Researcher: A phenylalanine on a strand stands out as the lone aromatic residue of this site, beside a short helix and several loops. The target is a phage NlpC/P60 family protein: MKAEDYINSVIGKPWAICAEGPEEFDCWGLVLDSFRKLDGIELPQVTSYTNELNSKGASGAEAIKSGSYIKCEPHDGAIMAAFFEDKFVHTGRCLCGGVVHATSGLSVRFDKYRVINATNQRVEYFKYAPNTAS

The starting design is a 93-residue helical minibinder: SDEEYDEKLLEKLKNFSRKMQKKVEEGLDSDEEIREAFKEELKDLAELIKRVKNPERKEDIESIFLILLAFYQSFFGKPDEEIEKLFEEFRNR

Structure prediction before any mutation:
């Protein structure tokens, strides 16, 4: 599946907490789905700790800090992570020169980096790199 | 210049976002005076956005504004006809 086809398949789908598709997504659930569909990768989930880690936002925060991800510059394939005063508050997948993301109160959108940077206090980017973590 | 206008408007949108998030984190999301002040600022921003001429820059600014509308509604939560009208206007472009 090409990145453009993936974006077109998810645009406009509603936000729902802990949703991973195909009809509804939360922010981290969309990132998980994108890796499954585009890369054939099941990202590790931190479900072994508590039921609260099944919240996709909390799972995203824990996953990024687990050491399987390397901070990077924005590029196609990266994970966008947004923070407010060091609290992880939002995430999306970098594809086709922008970010596909699911926001509460909206549907899944594709937005340019400029839009992402203007609507978030601090944005960092990460690449999934499991082999370098071991 | 048109470019200078658009950059100043973008800065206003960024400042709005930071101010609103700060008030919410301070636990002020139930303060009616603060909610109404941000609503009036959103209405003012919507009028300024109408004057953007460059189509690509306008699209970006409208996307930012729509996200900020959603953020406002999520944070304050109270139904408001004026905010719903703004969503309707900007969601359809």
């Amino acid at each position: 599946m090409k990145a453009e086809d993936y974006i077109n398949s998810v645009i406009g789908k509603p936000w729902a907490i802990c949703a991973e598709g195909p009809e509804e997504f939360d922010c981290w659930g969309l990132v998980l789905d994108s890796f499954r569909k585009l890369d054939g990768i099941e990202l590790p989930q931190v479900t072994s700790y508590t039921n609260e880690l099944n919240s996709k936002g909390a799972s995203g925060a824990e996953a990024i800090k687990s050491g399987s991800y390397i901070k990077c510059e924005p590029h196609d394939g990266a994970i966008m992570a947004a923070f407010f005063e060091d609290k992880f508050v939002h995430t999306g997948r970098c594809l086709c020169g922008g970010v596909v993301h699911a926001t509460s109160g909206l549907s899944v959108r594709f937005d340019k980096y400029r839009v992402i940077n203007a609507t978030n206090q601090r944005v960092e980017y990460f690449k999934y790199a499991p082999n370098t973590a071991s | 210049s048109d470019e200078e206008y658009d950059e100043k408007l973008l800065e206003k949108l960024k400042n709005f976002s930071r101010k609103m998030q700060k008030k919410v984190e301070e636990g002020l999301d139930s303060d009616e005076e603060i909610r109404e002040a941000f609503k009036e600022e959103l209405k003012d921003l919507a009028e300024l956005i109408k004057r953007v001429k460059n189509p690509e820059r306008k699209e970006d600014i409208e996307s930012i504004f729509l996200i900020l509308l959603a953020f406002y509604q999520s944070f304050f939560g109270k139904p408001d006809e004026e905010i719903e009208k703004l969503f309707e206007e900007f969601r359809n472009r």

How do they meet?

Modeller: The binder's first helix lies against that phenylalanine, F84, while its third runs across the target's V115, A118 and T119 toward L106. All structures and binding effects here come from calculation rather than experiment.

Researcher: Binder residues V24, in the first helix, and I61, in the third, make no steady target contact. What do V24A and I61Y do?

Modeller: Predicted affinity is higher, and this mutant becomes the current lead. Neither new side chain holds a contact, but binder E25 gains a salt bridge to target K87, and binder A70 meets target G105. The helices may settle differently, though neither replacement can be credited alone.

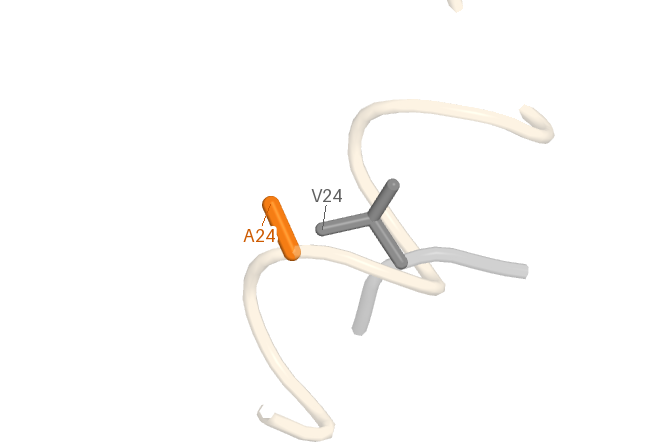
V24A, with no target residue near enough to draw; close-ups show old side chains gray, new ones orange and target residues blue. Throughout, dashed lines are the polar contacts of just the one model drawn; only those that persist from model to model count as bonds in the text.

Researcher: Binder K22 rests on target F84 and pairs with E85, while binder R57 sits near the like-charged target R114. What about K22S with R57M?

Modeller: Predicted affinity is about the same, so the current lead stays. S22 only grazes F84, and M57 lies against R114. Losing a salt bridge may offset relieving a repulsion, or both may matter little.

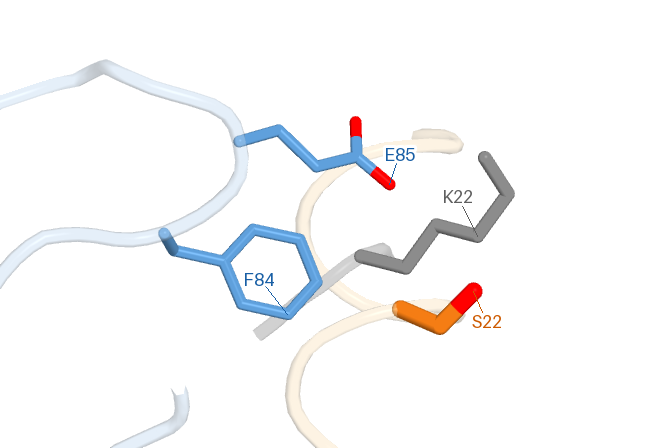
K22S beside target F84 and E85.

Researcher: Binder Q21 also leans on F84, and L66, in the third helix, brushes target L106 and R109. How do Q21M and L66Q fare?

Modeller: They leave predicted binding essentially unchanged and are not kept. M21 reaches target F84 and N120, and Q66 hydrogen-bonds to R109. Binder A70 loses target G105, however, so the gains may be offset.

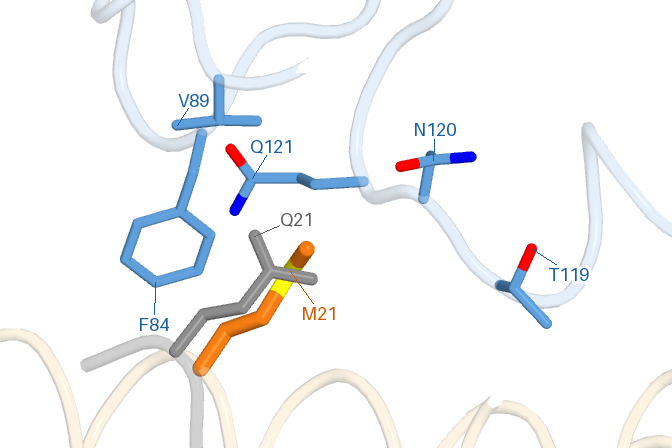
Q21M among target F84, V89, T119, N120 and Q121.

Researcher: F65, in the binder's third helix, has no lasting target contact. What happens with F65V?

Modeller: It is predicted to boost binding and joins V24A and I61Y in the current lead. V65 makes no steady contact either, but binder R57 and D60 now press against target R114, and D60 against V115, while A70 leaves G105. The smaller side chain probably lets the helix reseat itself.

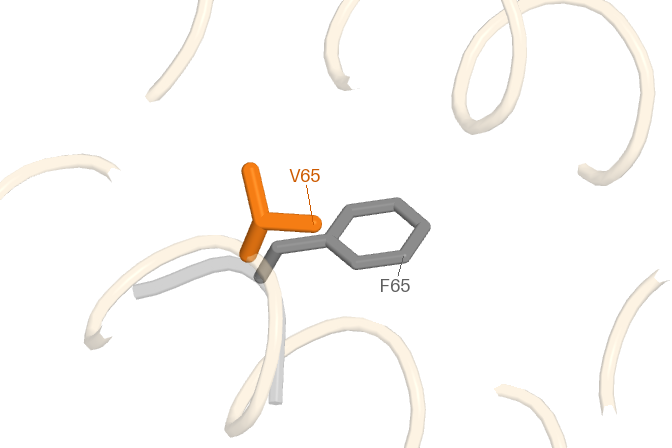
F65V, with no target residue within drawing range.

Researcher: Binder D60 also forms salt bridges with target K112 and R114. Binder F87, in the fourth helix, skims target L106. What of D60G plus F87M?

Modeller: Predicted affinity is much lower, and the current lead stands. The binder shifts, G60 hardly reaches V115, and M87 has no stable partner. Binder E56 and R57 lose K112 and R114 too. Glycine removes an acid from a basic patch and can loosen a helix, making D60G the likelier cause, though it is not isolated.

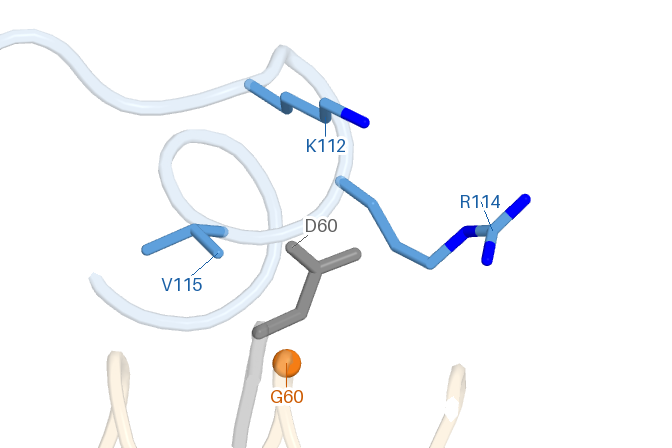
D60G facing target K112, R114 and V115.

Researcher: Binder I64 nestles against target V115, A118 and T119. And I64W?

Modeller: That replacement is predicted to diminish binding sharply and is dropped. No reliable bound arrangement emerges, so there are no new contacts to describe. Tryptophan is probably too bulky where these helices meet.

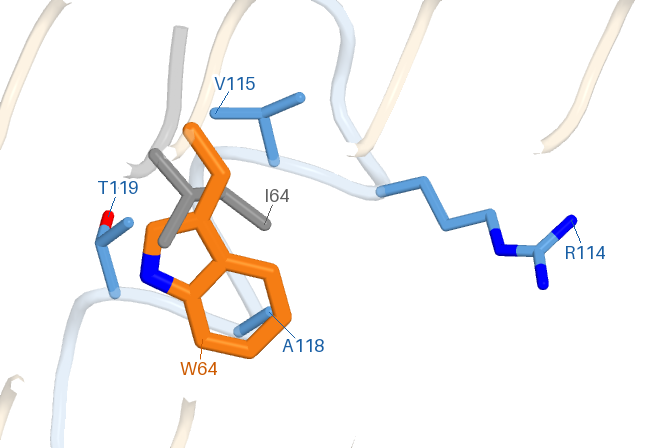
I64W with target R114, V115, A118 and T119.

Researcher: What does F87L do alone, given binder F87's faint contact with target L106?

Modeller: Predicted affinity hardly moves, and F87 stays. Leucine loses the contact, suggesting that the ring contributes little. That also points toward D60G as the cause of the earlier loss.

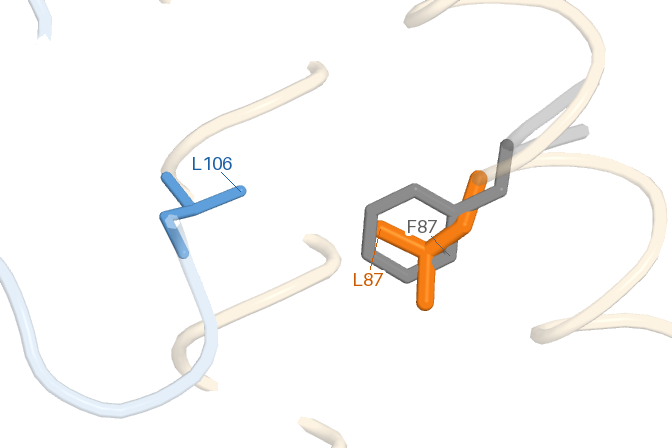
F87L near target L106.

Researcher: In the binder's first helix, L10 grazes target R114 and A118, while L66 now sits against target L106. How about L10A and L66T?

Modeller: Predicted affinity is far lower, so both leucines remain. A10 loses contact and T66 only brushes L106 and R109, although binder I67 gains R109. Reduced hydrophobic packing or threonine's poor fit in helices could be responsible. Since L66Q was tolerated in an earlier design, L10A may matter too.

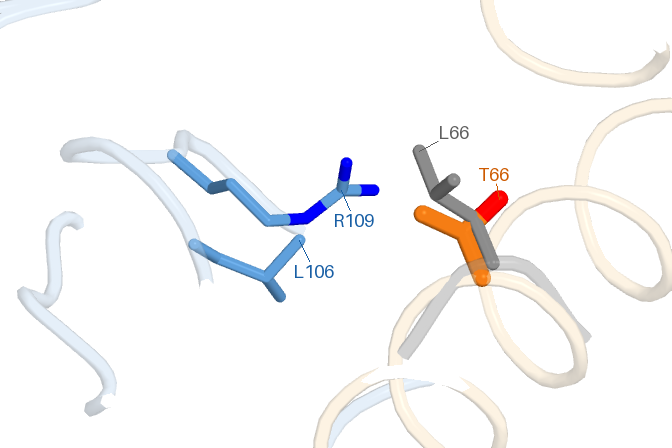
L66T beside target L106 and R109.

Researcher: In the binder's third helix, I67 contacts target L106 and T119, and A70 contacts L106. What follows from I67K with A70Y?

Modeller: The pair is predicted to diminish binding greatly and is set aside. K67 keeps T119, hydrogen-bonds to target H101 and pairs with D111. Y70 covers target G105 and L106 and bonds to the S104 backbone. Meanwhile, binder S17 loses its backbone bond to T119, and E25 its bridge to K87. The new polar contacts may not repay burying a charge and disturbing the first helix.

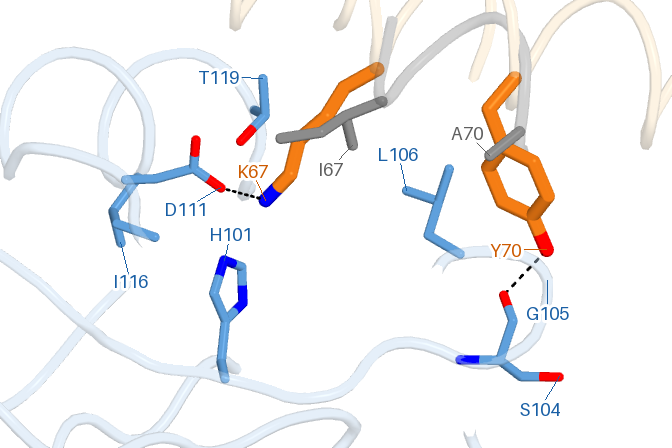
I67K and A70Y amid target H101, S104, G105, L106, D111, I116 and T119.

Researcher: Binder S17 makes that hydrogen bond to the target's T119 backbone, and binder S74 just reaches target S104. What about S17T and S74G?

Modeller: Predicted affinity is comparable, and the serines stay. T17 bonds to the target's A118 backbone instead and rests against T119 and N120, while G74 loses contact. Threonine retains a hydroxyl, which plausibly preserves the role.

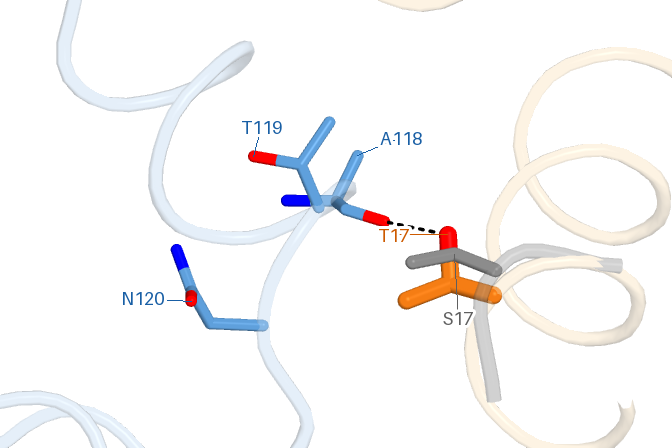
S17T with target A118, T119 and N120.

Researcher: Binder L13 lightly touches target A118, and L66 lies on target L106. How does the L13E, L66M mutant compare?

Modeller: Its predicted affinity is much lower, and it is not adopted. E13 still grazes A118, and M66 merely skims L106 and R109. Binder Y61 gains a hydrogen bond to target R114, but D60 stops packing there. A charge at a formerly hydrophobic position could be costly, as could looser contact with L106; the two cannot be separated.

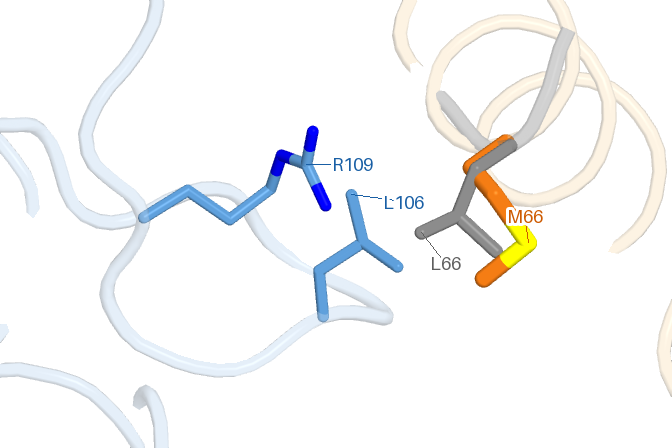
L66M beside target L106 and R109.

Researcher: Binder E25 lies on target F84 and pairs with K87. What does E25Y do?

Modeller: It is predicted to leave binding about level, so E25 remains. Tyrosine keeps F84 but gives up the salt bridge, and binder S17 switches to the target's A118 backbone. The bridge appears dispensable.

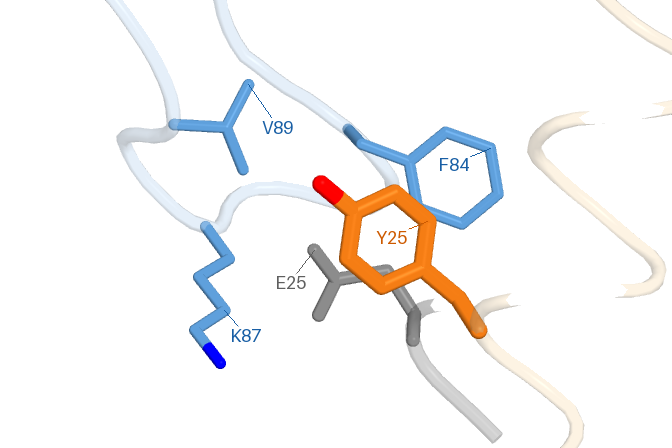
E25Y near target F84, K87 and V89.

Researcher: S30 lies in a binder loop without steady target contact. And S30K?

Modeller: There is no appreciable change in predicted affinity, and it is not retained. Lysine finds no partner either, presumably because it lies away from the interface.

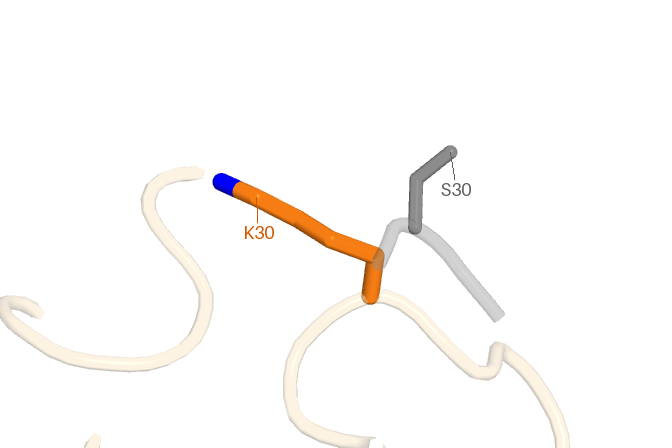
S30K, with no target residue close enough to show.

Researcher: Binder E25 meets target F84 and K87, and I64 meets V115, A118 and T119. What if E25F and I64L come together?

Modeller: They are predicted to diminish binding, so the current lead holds. F25 lies against target F84 and E85, and L64 keeps isoleucine's partners. The contacts do not explain the loss well. Since E25Y was tolerated, leucine's different branching is the likelier cause, though that remains an inference.

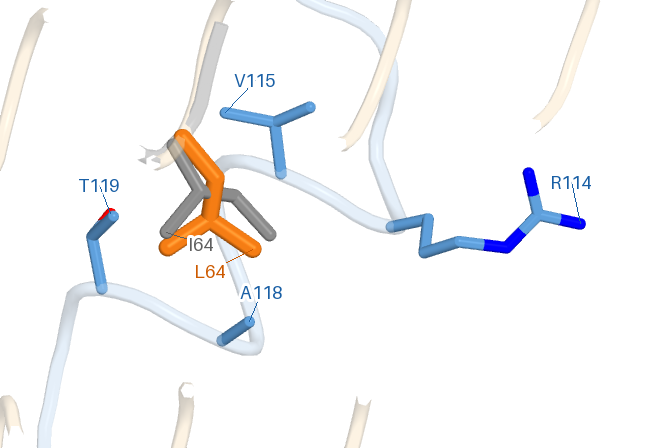
I64L against target R114, V115, A118 and T119.

Researcher: Binder E56, in the third helix, forms a salt bridge with target K112. What about E56A?

Modeller: Predicted affinity stays about where it was, and E56 is kept. Alanine only brushes K112 and R114. The bridge may be expendable because binder D60 already serves this basic patch.

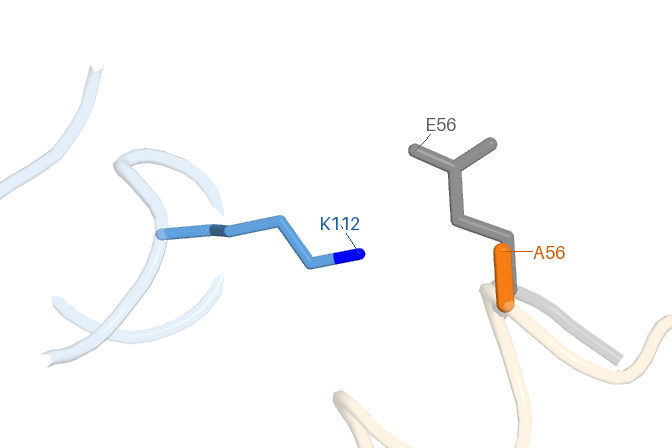
E56A near target K112.

Researcher: How about E25L with E59K? Binder E25 contacts target F84 and K87, whereas E59 has no steady partner.

Modeller: Predicted binding is much the same, and neither is carried forward. L25 keeps F84 without the salt bridge, K59 finds no partner, and binder D60 packs less against target R114. Position 25 again seems tolerant.

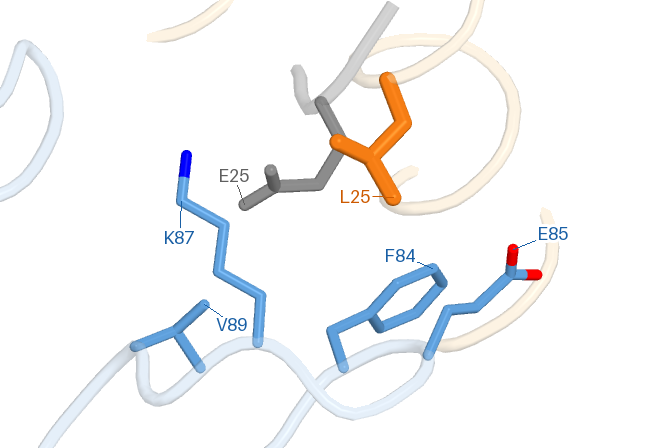
E25L with target F84, E85, K87 and V89.

Researcher: Binder S17 bonds to the target's T119 backbone, and Y61 grazes target R114. What do S17G and Y61R do?

Modeller: Predicted affinity is far lower, and the current lead is unchanged. Neither new residue holds a contact, and binder R57 and D60 stop packing against R114. Glycine removes the hydroxyl that threonine preserved, while arginine adds positive charge near a basic patch. Either could contribute.

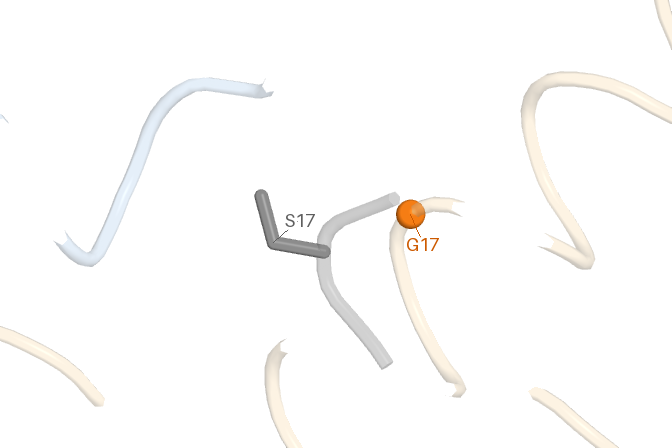
S17G, with the old binder laid onto the new pose and no target residue near enough to draw.

Researcher: Which design is best overall?

Modeller: The one carrying V24A, I61Y and F65V. Its predicted affinity is much higher than the starting design's, and its interface is modelled with confidence. Its sequence is: SDEEYDEKLLEKLKNFSRKMQKKAEEGLDSDEEIREAFKEELKDLAELIKRVKNPERKEDYESIVLILLAFYQSFFGKPDEEIEKLFEEFRNR

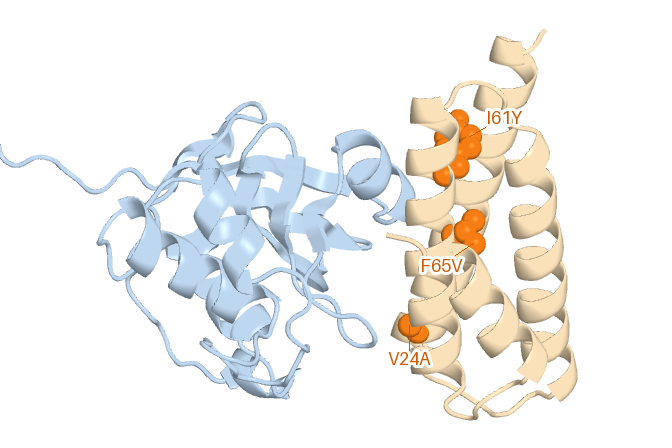
The final complex, with the target pale blue, the binder pale orange and side chains that differ from the start as orange spheres.

Researcher: What does this target want from a binder?

Modeller: The predictions favor a compact hydrophobic center: binder I64 against target V115, A118 and T119, with L66, I67 and a small A70 around target L106. Beside it, they favor an acid at binder position 60 facing target K112 and R114, and a small hydroxyl side chain at 17 for the target backbone. Several of these preferences rest on paired replacements and remain tentative.

Binder positions around target F84 are more forgiving, and the salt bridges from E25 and E56 each look optional. The predicted gains come from positions with little direct contact, probably through how the helices sit. The predictions argue against bulk at 64 and, less certainly, glycine at 17 or 60, shrinking L10, and charges at 13, 61 or 67, even when a new salt bridge forms.